The target is a DUF721 domain-containing protein from Acidobacteriota.

Target sequence: MKQSRPVARQPQNALNQYVAALEEVYPAAKGRAHITVRSDNRVMVSVPLPTRVRERMRLFDQMAEVGTKLLLETDQYIILSGQ

Starting nanobody (both chains are numbered sequentially): QVQLQESGGGLVQAGGSLTLSCAVSGLTMSGYDFGWFRQAPGKEREFVAAIEWLLGLTYYTDSVKGRFTISRDNAKNTVFLQMNSLKPEDTAVYYCAARDAGSLDFIVETGAMEYWGQGTQVTVSS

Here is the predicted structure of the unmutated complex.
């Protein structure tokens, strides 16, 4: 029985992909993100959030999908946060 | 030959501030990531902050977030760590480190760094 998915051990690559995806869907994040590294390999990406509620909620939804895919592929937990 | 030379350490009271500098020679800063790590007596060297070349992202360990700021001045070949609201738990030897920005290793890991400074002592008293 094969495991459901191999775990990639490249957390820097996962974070780079996450930030690239963020900048694609929210270009105002370019140059404005900073990273907080927590225990247990949790990584928080902080940006100034959109002020319009619909835009902010869509951004969180899109980035939660990206974060879930990267968690499953790389075992790296990455989340979006406000500044 | 690449050399990293830290300065700015010293004794400071809790709540105080220090600025650490890391003079870089033997390379241009283009294409390099830089980090600050620290080692307290009896503990392993731990990540503090980093600044990457490609996207300019800054990285912080949770315990220094909001108090410490990493920056770089490429024209002066210098990396800085501004440390505010210092606590006794910040007491350690602080090391500057550098790596090629193309590395796939996580920037926060000691093993990701190629070059190290000699360290500068920071002591925060109560």
């Amino acid at each position: 029985m094969k495991q459901s998915r191999p775990v990639a051990r490249q957390p820097q690559n996962a974070l780079n992909q996450y930030v690239a995806a963020l900048e694609e869907v929210y270009p105002a994040a370019k140059g404005r993100a900073h990273i907080t590294v927590r225990s247990d390999n949790r990584v928080m990406v902080s940006v100034p959030l959109p002020t319009r509620v619909r835009e902010r909620m869509r951004l969180f939804d899109q980035m939660a999908e990206v974060g879930t895919k990267l968690l499953l592929e790389t075992d790296q937990y990455i989340i979006l946060s406000g500044q | 030959q690449v050399q990293l030379q830290e300065s700015g350490g010293g004794l400071v009271q809790a709540g105080g501030s220090l600025t650490l500098s890391c003079a870089v020679s033997g390379l241009t800063m283009s294409g390099y990531d830089f980090g600050w790590f620290r080692q307290a007596p009896g503990k392993e060297r731990e990540f503090v902050a980093a600044i990457e070349w490609l996207l300019g992202l800054t990285y912080y360990t949770d315990s220094v977030k909001g108090r410490f700021t990493i920056s770089r001045d490429n024209a002066k070949n210098t990396v800085f760590l501004q440390m505010n609201s210092l606590k006794p738990e910040d007491t350690a030897v602080y090391y500057c480190a550098a790596r090629d920005a193309g590395s796939l290793d996580f920037i926060v890991e000691t093993g990701a760094m190629e070059y190290w400074g000699q360290g500068t002592q920071v002591t925060v008293s109560s």

The structures and binding outcomes described here are all computed rather than measured.

All told, the D105M variant is predicted to bind the target about as well as the starting design. In the binder's CDR3, aspartate only grazes target Q12, and methionine does the same. The position seems too peripheral for the loss of charge to matter, and the change is not kept.

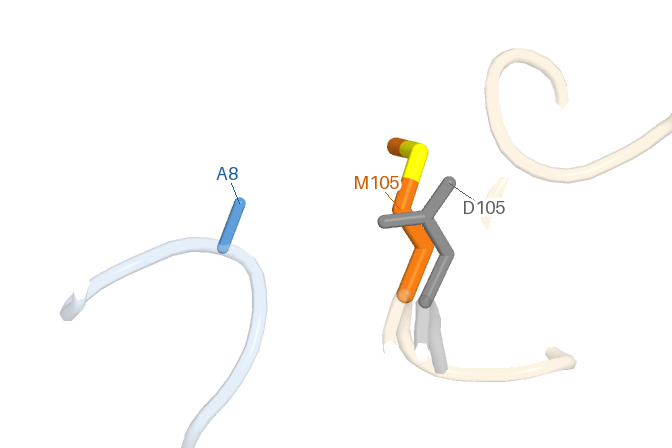
D105M is shown near target A8, with the old side chain in gray, the new one in orange and target residues in blue, as in all close-ups. The close-ups each come from a single predicted structure, whose polar contacts are dashed; the description keeps to bonds found in a majority of the models.

The prediction for L55D suggests far poorer binding. Binder L55, in CDR2, makes glancing contact with V19 on the target helix, while the aspartate variant cannot be placed reliably on the target. A carboxylate may be unwelcome beside this nonpolar residue and the nearby acidic target E23. Leucine stays.

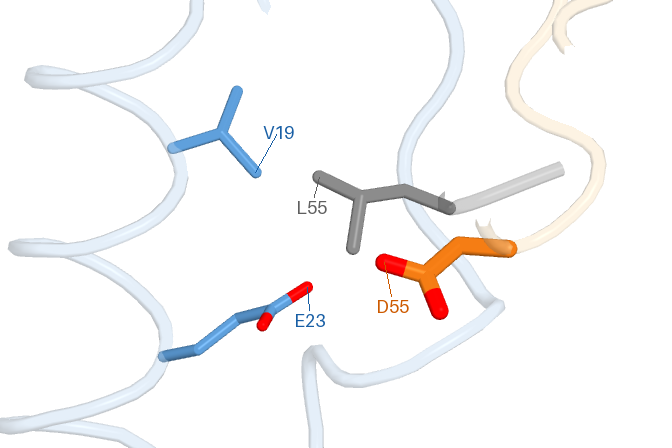
L55D is superimposed on the earlier design's pose, beside target V19 and E23.

The binder with L55F should bind about as avidly as the starting design. The larger ring lies against target N16, V19 and A20, and binder F106 gains contact with target V37. This site evidently has room for a bulky hydrophobic group, but the added contact brings no clear benefit, and the change is set aside.

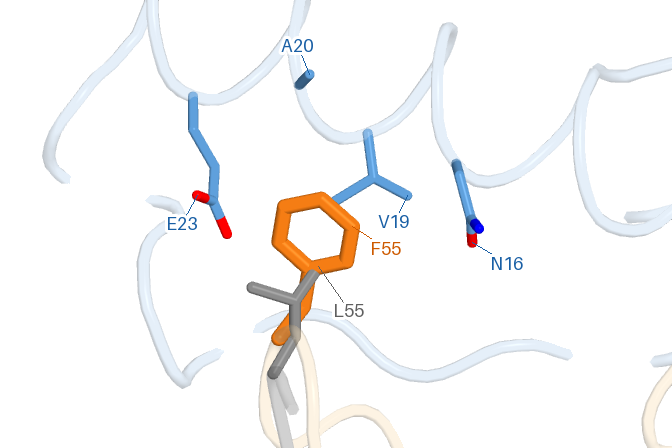
L55F is shown with target N16, V19, A20 and E23.

Probably, T58V and F106L together leave the binder holding the target far less tightly. In the starting design, binder T58 forms a backbone hydrogen bond with I35 on the target strand, and binder F106 rests against target P11, Q12 and V43. The variant has no dependable binding pose. Leucine may fill the space at 106 too poorly, although either change could be responsible, and neither is kept.

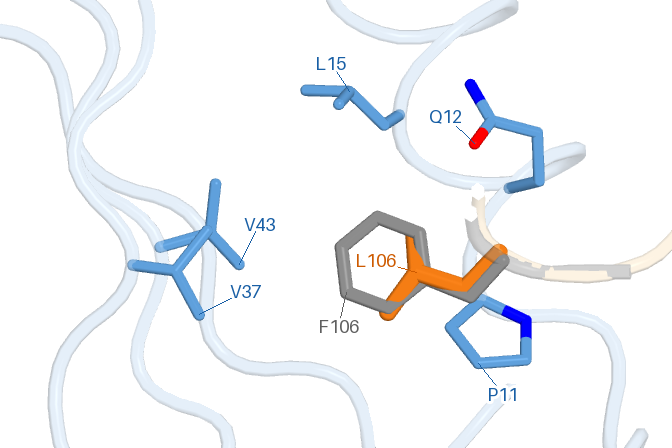
F106L is overlaid on the earlier design's pose, among target P11, Q12, L15, V37 and V43.

With T58L, predicted binding goes up. Leucine preserves the backbone hydrogen bond to target I35 and also reaches target H34, which threonine did not. The longer nonpolar side chain plausibly covers part of the histidine ring without disturbing the pairing of the backbones. This variant becomes the best design so far.

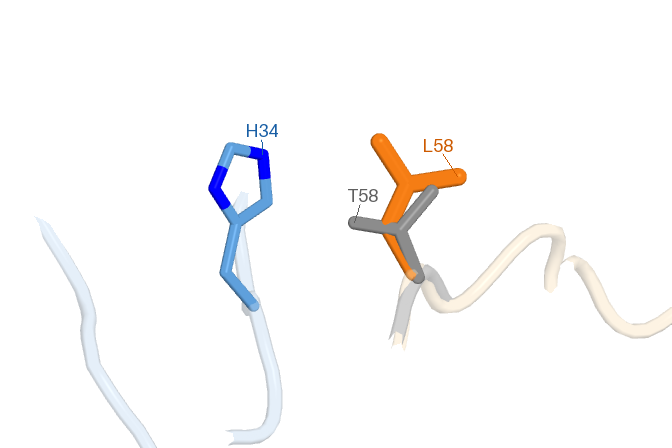
T58L is shown beside target H34.

The combination of L104I and I107L appears to impair binding severely. Binder position 104 trades a light touch on target Q12 for contact with target Q10, while leucine at 107 retains the backbone hydrogen bond to Q12 and lies against that residue. These contacts do not explain the loss. Both changes move a side-chain branch point, which might alter the shape of CDR3, and both are discarded.

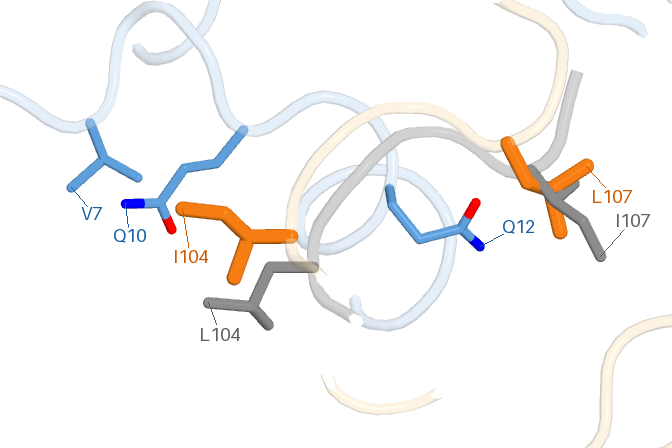
L104I and I107L are shown with target V7, Q10 and Q12.

On balance, the variant carrying L55I and V108I is expected to bind more weakly than the best design so far. Isoleucine at 55 skims target V19, as leucine did, and also brushes target E23. At 108, in CDR3, isoleucine meets target V37 just as valine did. Such similar contacts offer no clear cause and single out neither change, and the pair is dropped.

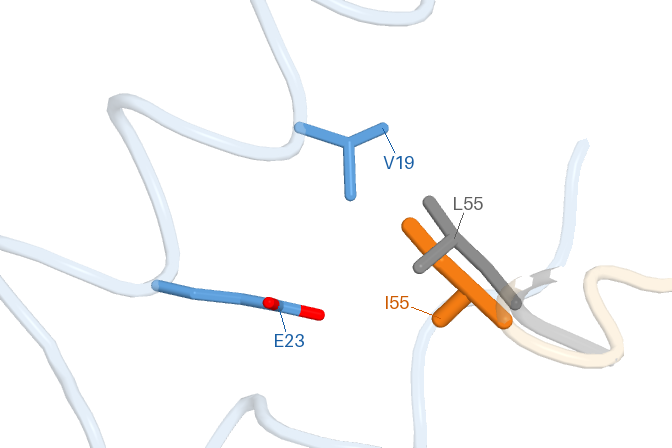
L55I is shown near target V19 and E23.

Modelling Y59T suggests much poorer binding. Binder Y59, in CDR2, hydrogen-bonds to target Q12 and lies against target L15 and I35, spanning helix and strand. With threonine, no convincing complex emerges. The short, polar side chain is probably unable to cover this hydrophobic surface, so tyrosine is retained.

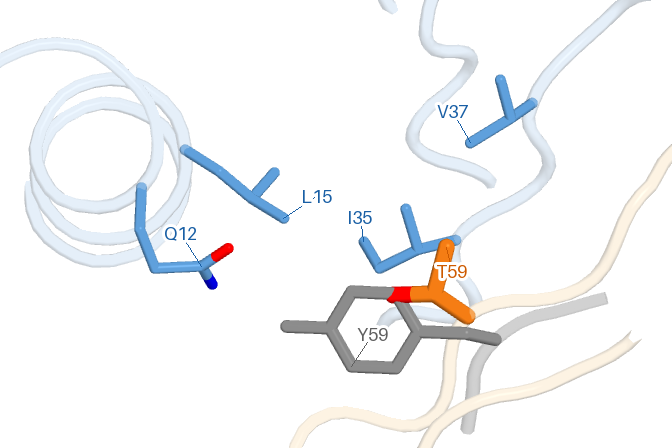
Y59T is shown with target Q12, L15, I35 and V37.

The binder with E52Q and F106W should bind far more avidly than the best design so far. Binder E52, in CDR2, had no stable partner on the target, whereas glutamine, whose amide can donate as well as accept, hydrogen-bonds to target N16. At 106, phenylalanine contacted target P11 and Q12 in the preceding design, and tryptophan extends this to L15, V37 and V43. Binder L55 and I107 also settle against target N16 and Q12, respectively.

The larger indole seems well suited to the nonpolar surface between the target's helix and strands, but its contribution cannot be separated from that of the new hydrogen bond. Both changes are carried forward.

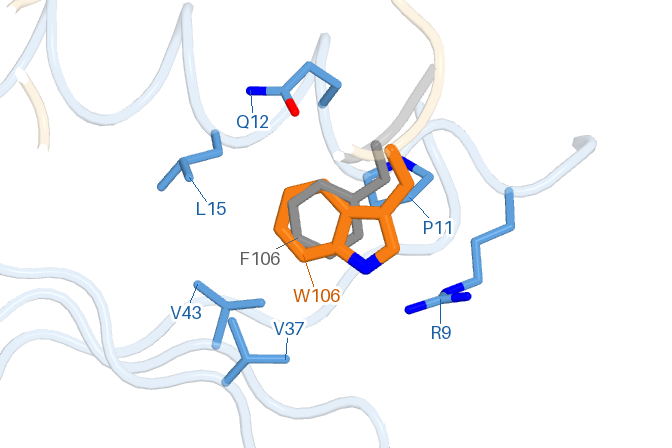
F106W is shown among target R9, P11, Q12, L15, V37 and V43.

In all likelihood, I107F leaves the binder attached much less tightly. Phenylalanine still lies against target Q12, but the backbone hydrogen bond made by isoleucine disappears. The ring may push the loop out of position. Since the unfavorable variant containing I107L kept that bond, side-chain shape may matter here as well. Isoleucine remains.

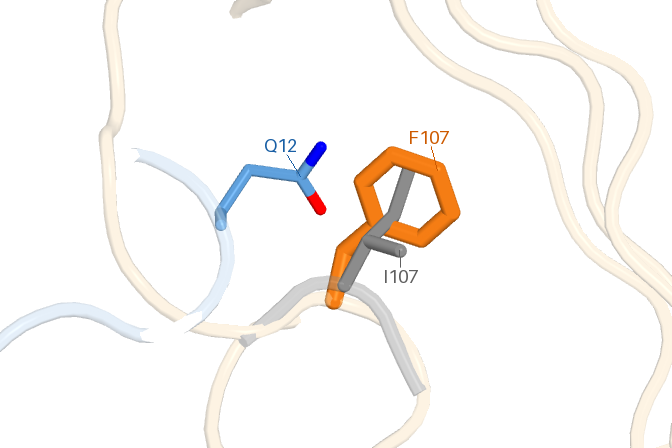
I107F is shown beside target Q12.

With V108D, predicted binding goes down sharply. Binder V108 sits against target V37, and the aspartate variant yields no trustworthy pose. Placing a charge against a valine would cost hydration without supplying a polar partner, which probably accounts for the result. The change is rejected.

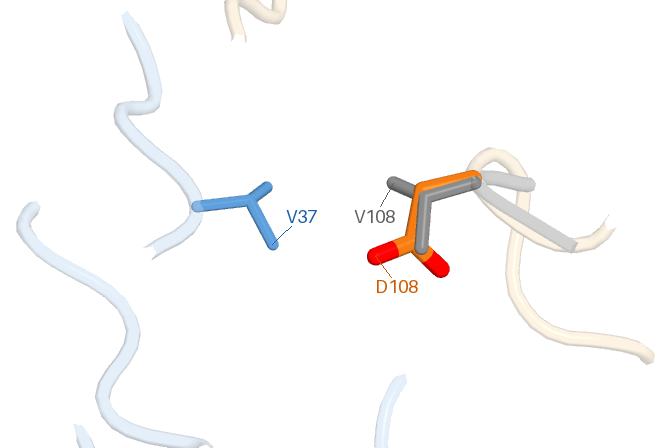
V108D is superimposed on the earlier design's pose, next to target V37.

L57I appears to weaken binding. Binder L57, in CDR2, contacts target V19, A33 and I35. Isoleucine keeps V19 and I35 but loses A33, and binder L55 also loses its contact with target V19. As the two side chains are similarly hydrophobic, shape is the likely cause, with leucine's more distant branch fitting better. Leucine is kept.

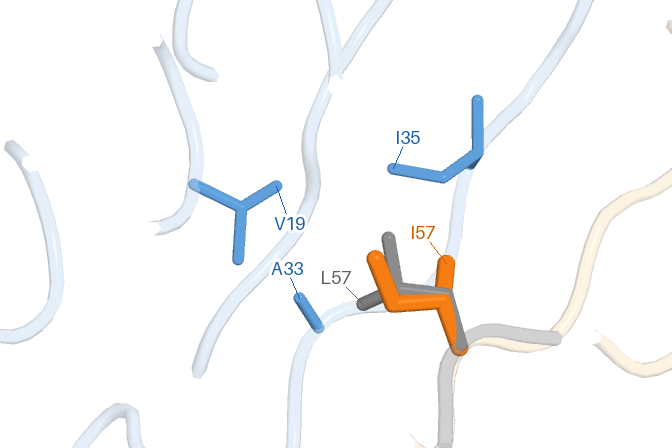
L57I is shown with target V19, A33 and I35.

Overall, the W53I variant is predicted to bind more strongly. Neither tryptophan nor isoleucine at this CDR2 position touches the target consistently, and binder L55 loses contact with target V19, so the contacts do not account for the gain. An indirect effect on the loop's conformation is possible. The variant is now the best design so far.

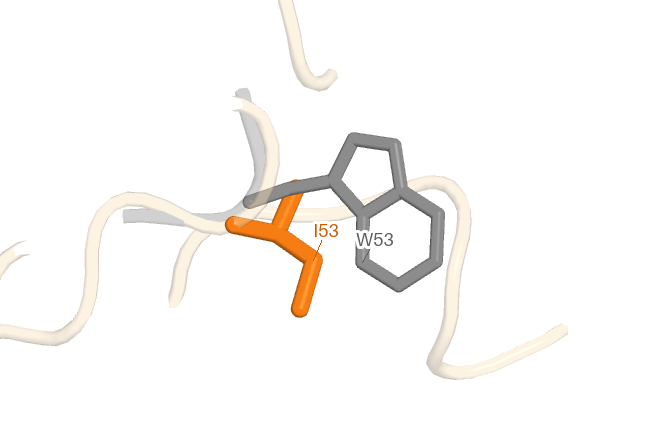
W53I is shown with no target residue close enough to be drawn.

The calculation for Q52E with W106F, which restores both starting residues, suggests far poorer binding. Glutamate loses the hydrogen bond to target N16. Phenylalanine still meets target P11, Q12 and V43 but gives up L15 and V37, while binder L55 regains target V19. This supports the value of Q52 and W106 as a pair, again without dividing the credit, and both stay.

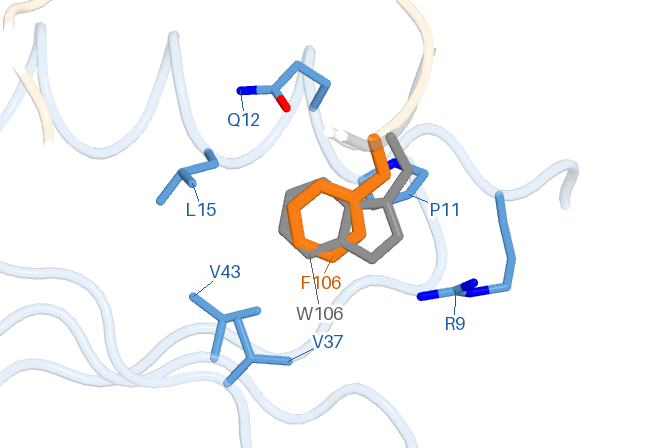
W106F is shown among target R9, P11, Q12, L15, V37 and V43.

The binder with R99H and W106T should bind much less avidly than the best design so far. Binder R99, in CDR3, only brushes target Q12, whereas W106 covers a broad patch from the target helix to the strands. The variant finds no reliable placement. Losing the indole is the more obvious explanation, though an effect of R99H cannot be excluded, and neither change is adopted.

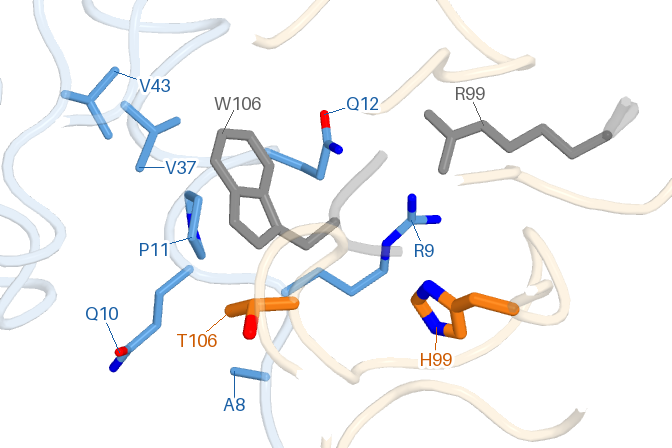
W106T and R99H are shown with target residues including P11, Q12, V37 and V43.

Probably, Y59L leaves the binder holding the target about as tightly as before. Leucine keeps the contact with target I35 but loses target L15 and the hydrogen bond to target Q12. Meanwhile, binder L57 picks up L15, and binder L55 contacts target V19. The hydrogen bond thus seems dispensable when hydrophobic cover is maintained, here with help from neighbors. With no clear gain, tyrosine stays.

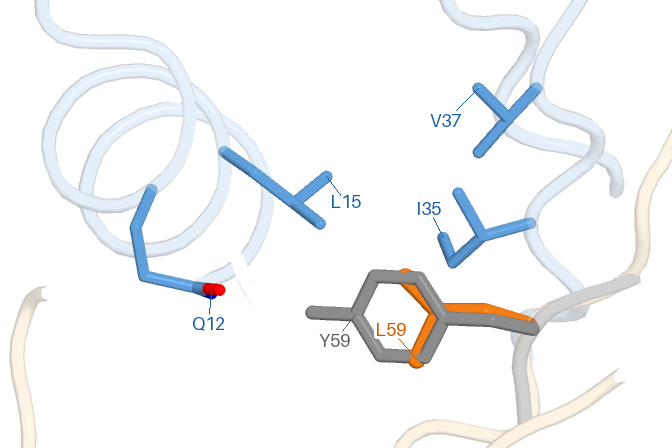
Y59L is shown with target Q12, L15, I35 and V37.

With Y59R, predicted binding falls steeply. Tyrosine's contacts with target Q12, L15 and I35 give way to a complex that cannot be modelled with confidence. Arginine is long and can form hydrogen bonds, but its charge probably suits this nonpolar site poorly. Together with the threonine and leucine variants, this points to a need for a sizeable hydrophobic side chain, and the change is not kept.

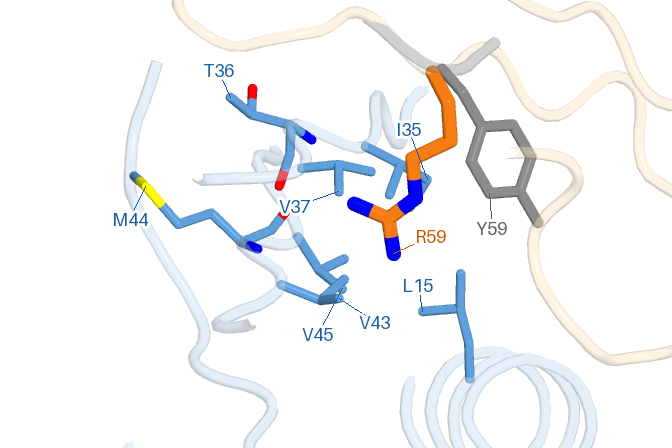
Y59R is overlaid on the earlier design's pose, near target L15, I35, V37 and V43.

The best design overall carries E52Q, W53I, T58L and F106W. It has a confidently modelled interface and is predicted to bind far better than the starting nanobody.

Final sequence: QVQLQESGGGLVQAGGSLTLSCAVSGLTMSGYDFGWFRQAPGKEREFVAAIQILLGLLYYTDSVKGRFTISRDNAKNTVFLQMNSLKPEDTAVYYCAARDAGSLDWIVETGAMEYWGQGTQVTVSS

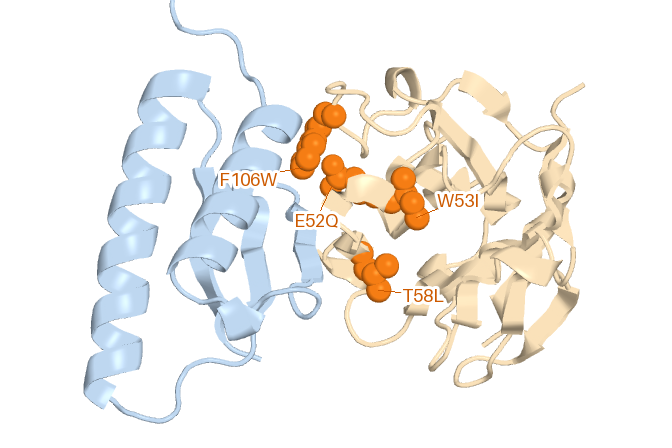
The final complex is shown with the target in pale blue, the binder in pale orange and the side chains that differ from the start as orange spheres.

For this target, the predictions favor a binder that pairs with the exposed strand and covers the hydrophobic surface between strands and helix. Binder L58 and the framework residues Y60 and D62 supply backbone hydrogen bonds to target I35 and V37, with D62 also lying against target T36 and R38. Among the side chains, leucine is preferred at 58, against target H34, and at 57, against target V19 and I35. Position 59 needs a substantial hydrophobic residue, tyrosine or leucine, and valine suits 108, against target V37.

Along the helix, the predictions favor tryptophan at binder 106, spanning target P11, Q12, L15, V37 and V43, together with glutamine at 52 for a hydrogen bond to target N16. Isoleucine is favored at 107, where the backbone bonds to target Q12, and, for reasons that are unclear, at 53. Position 55 accepts leucine or phenylalanine. The predictions argue against aspartate at 55 or 108, threonine or arginine at 59, phenylalanine at 107 and isoleucine at 57. Smaller residues at 106 also look risky, although they appear only alongside other changes.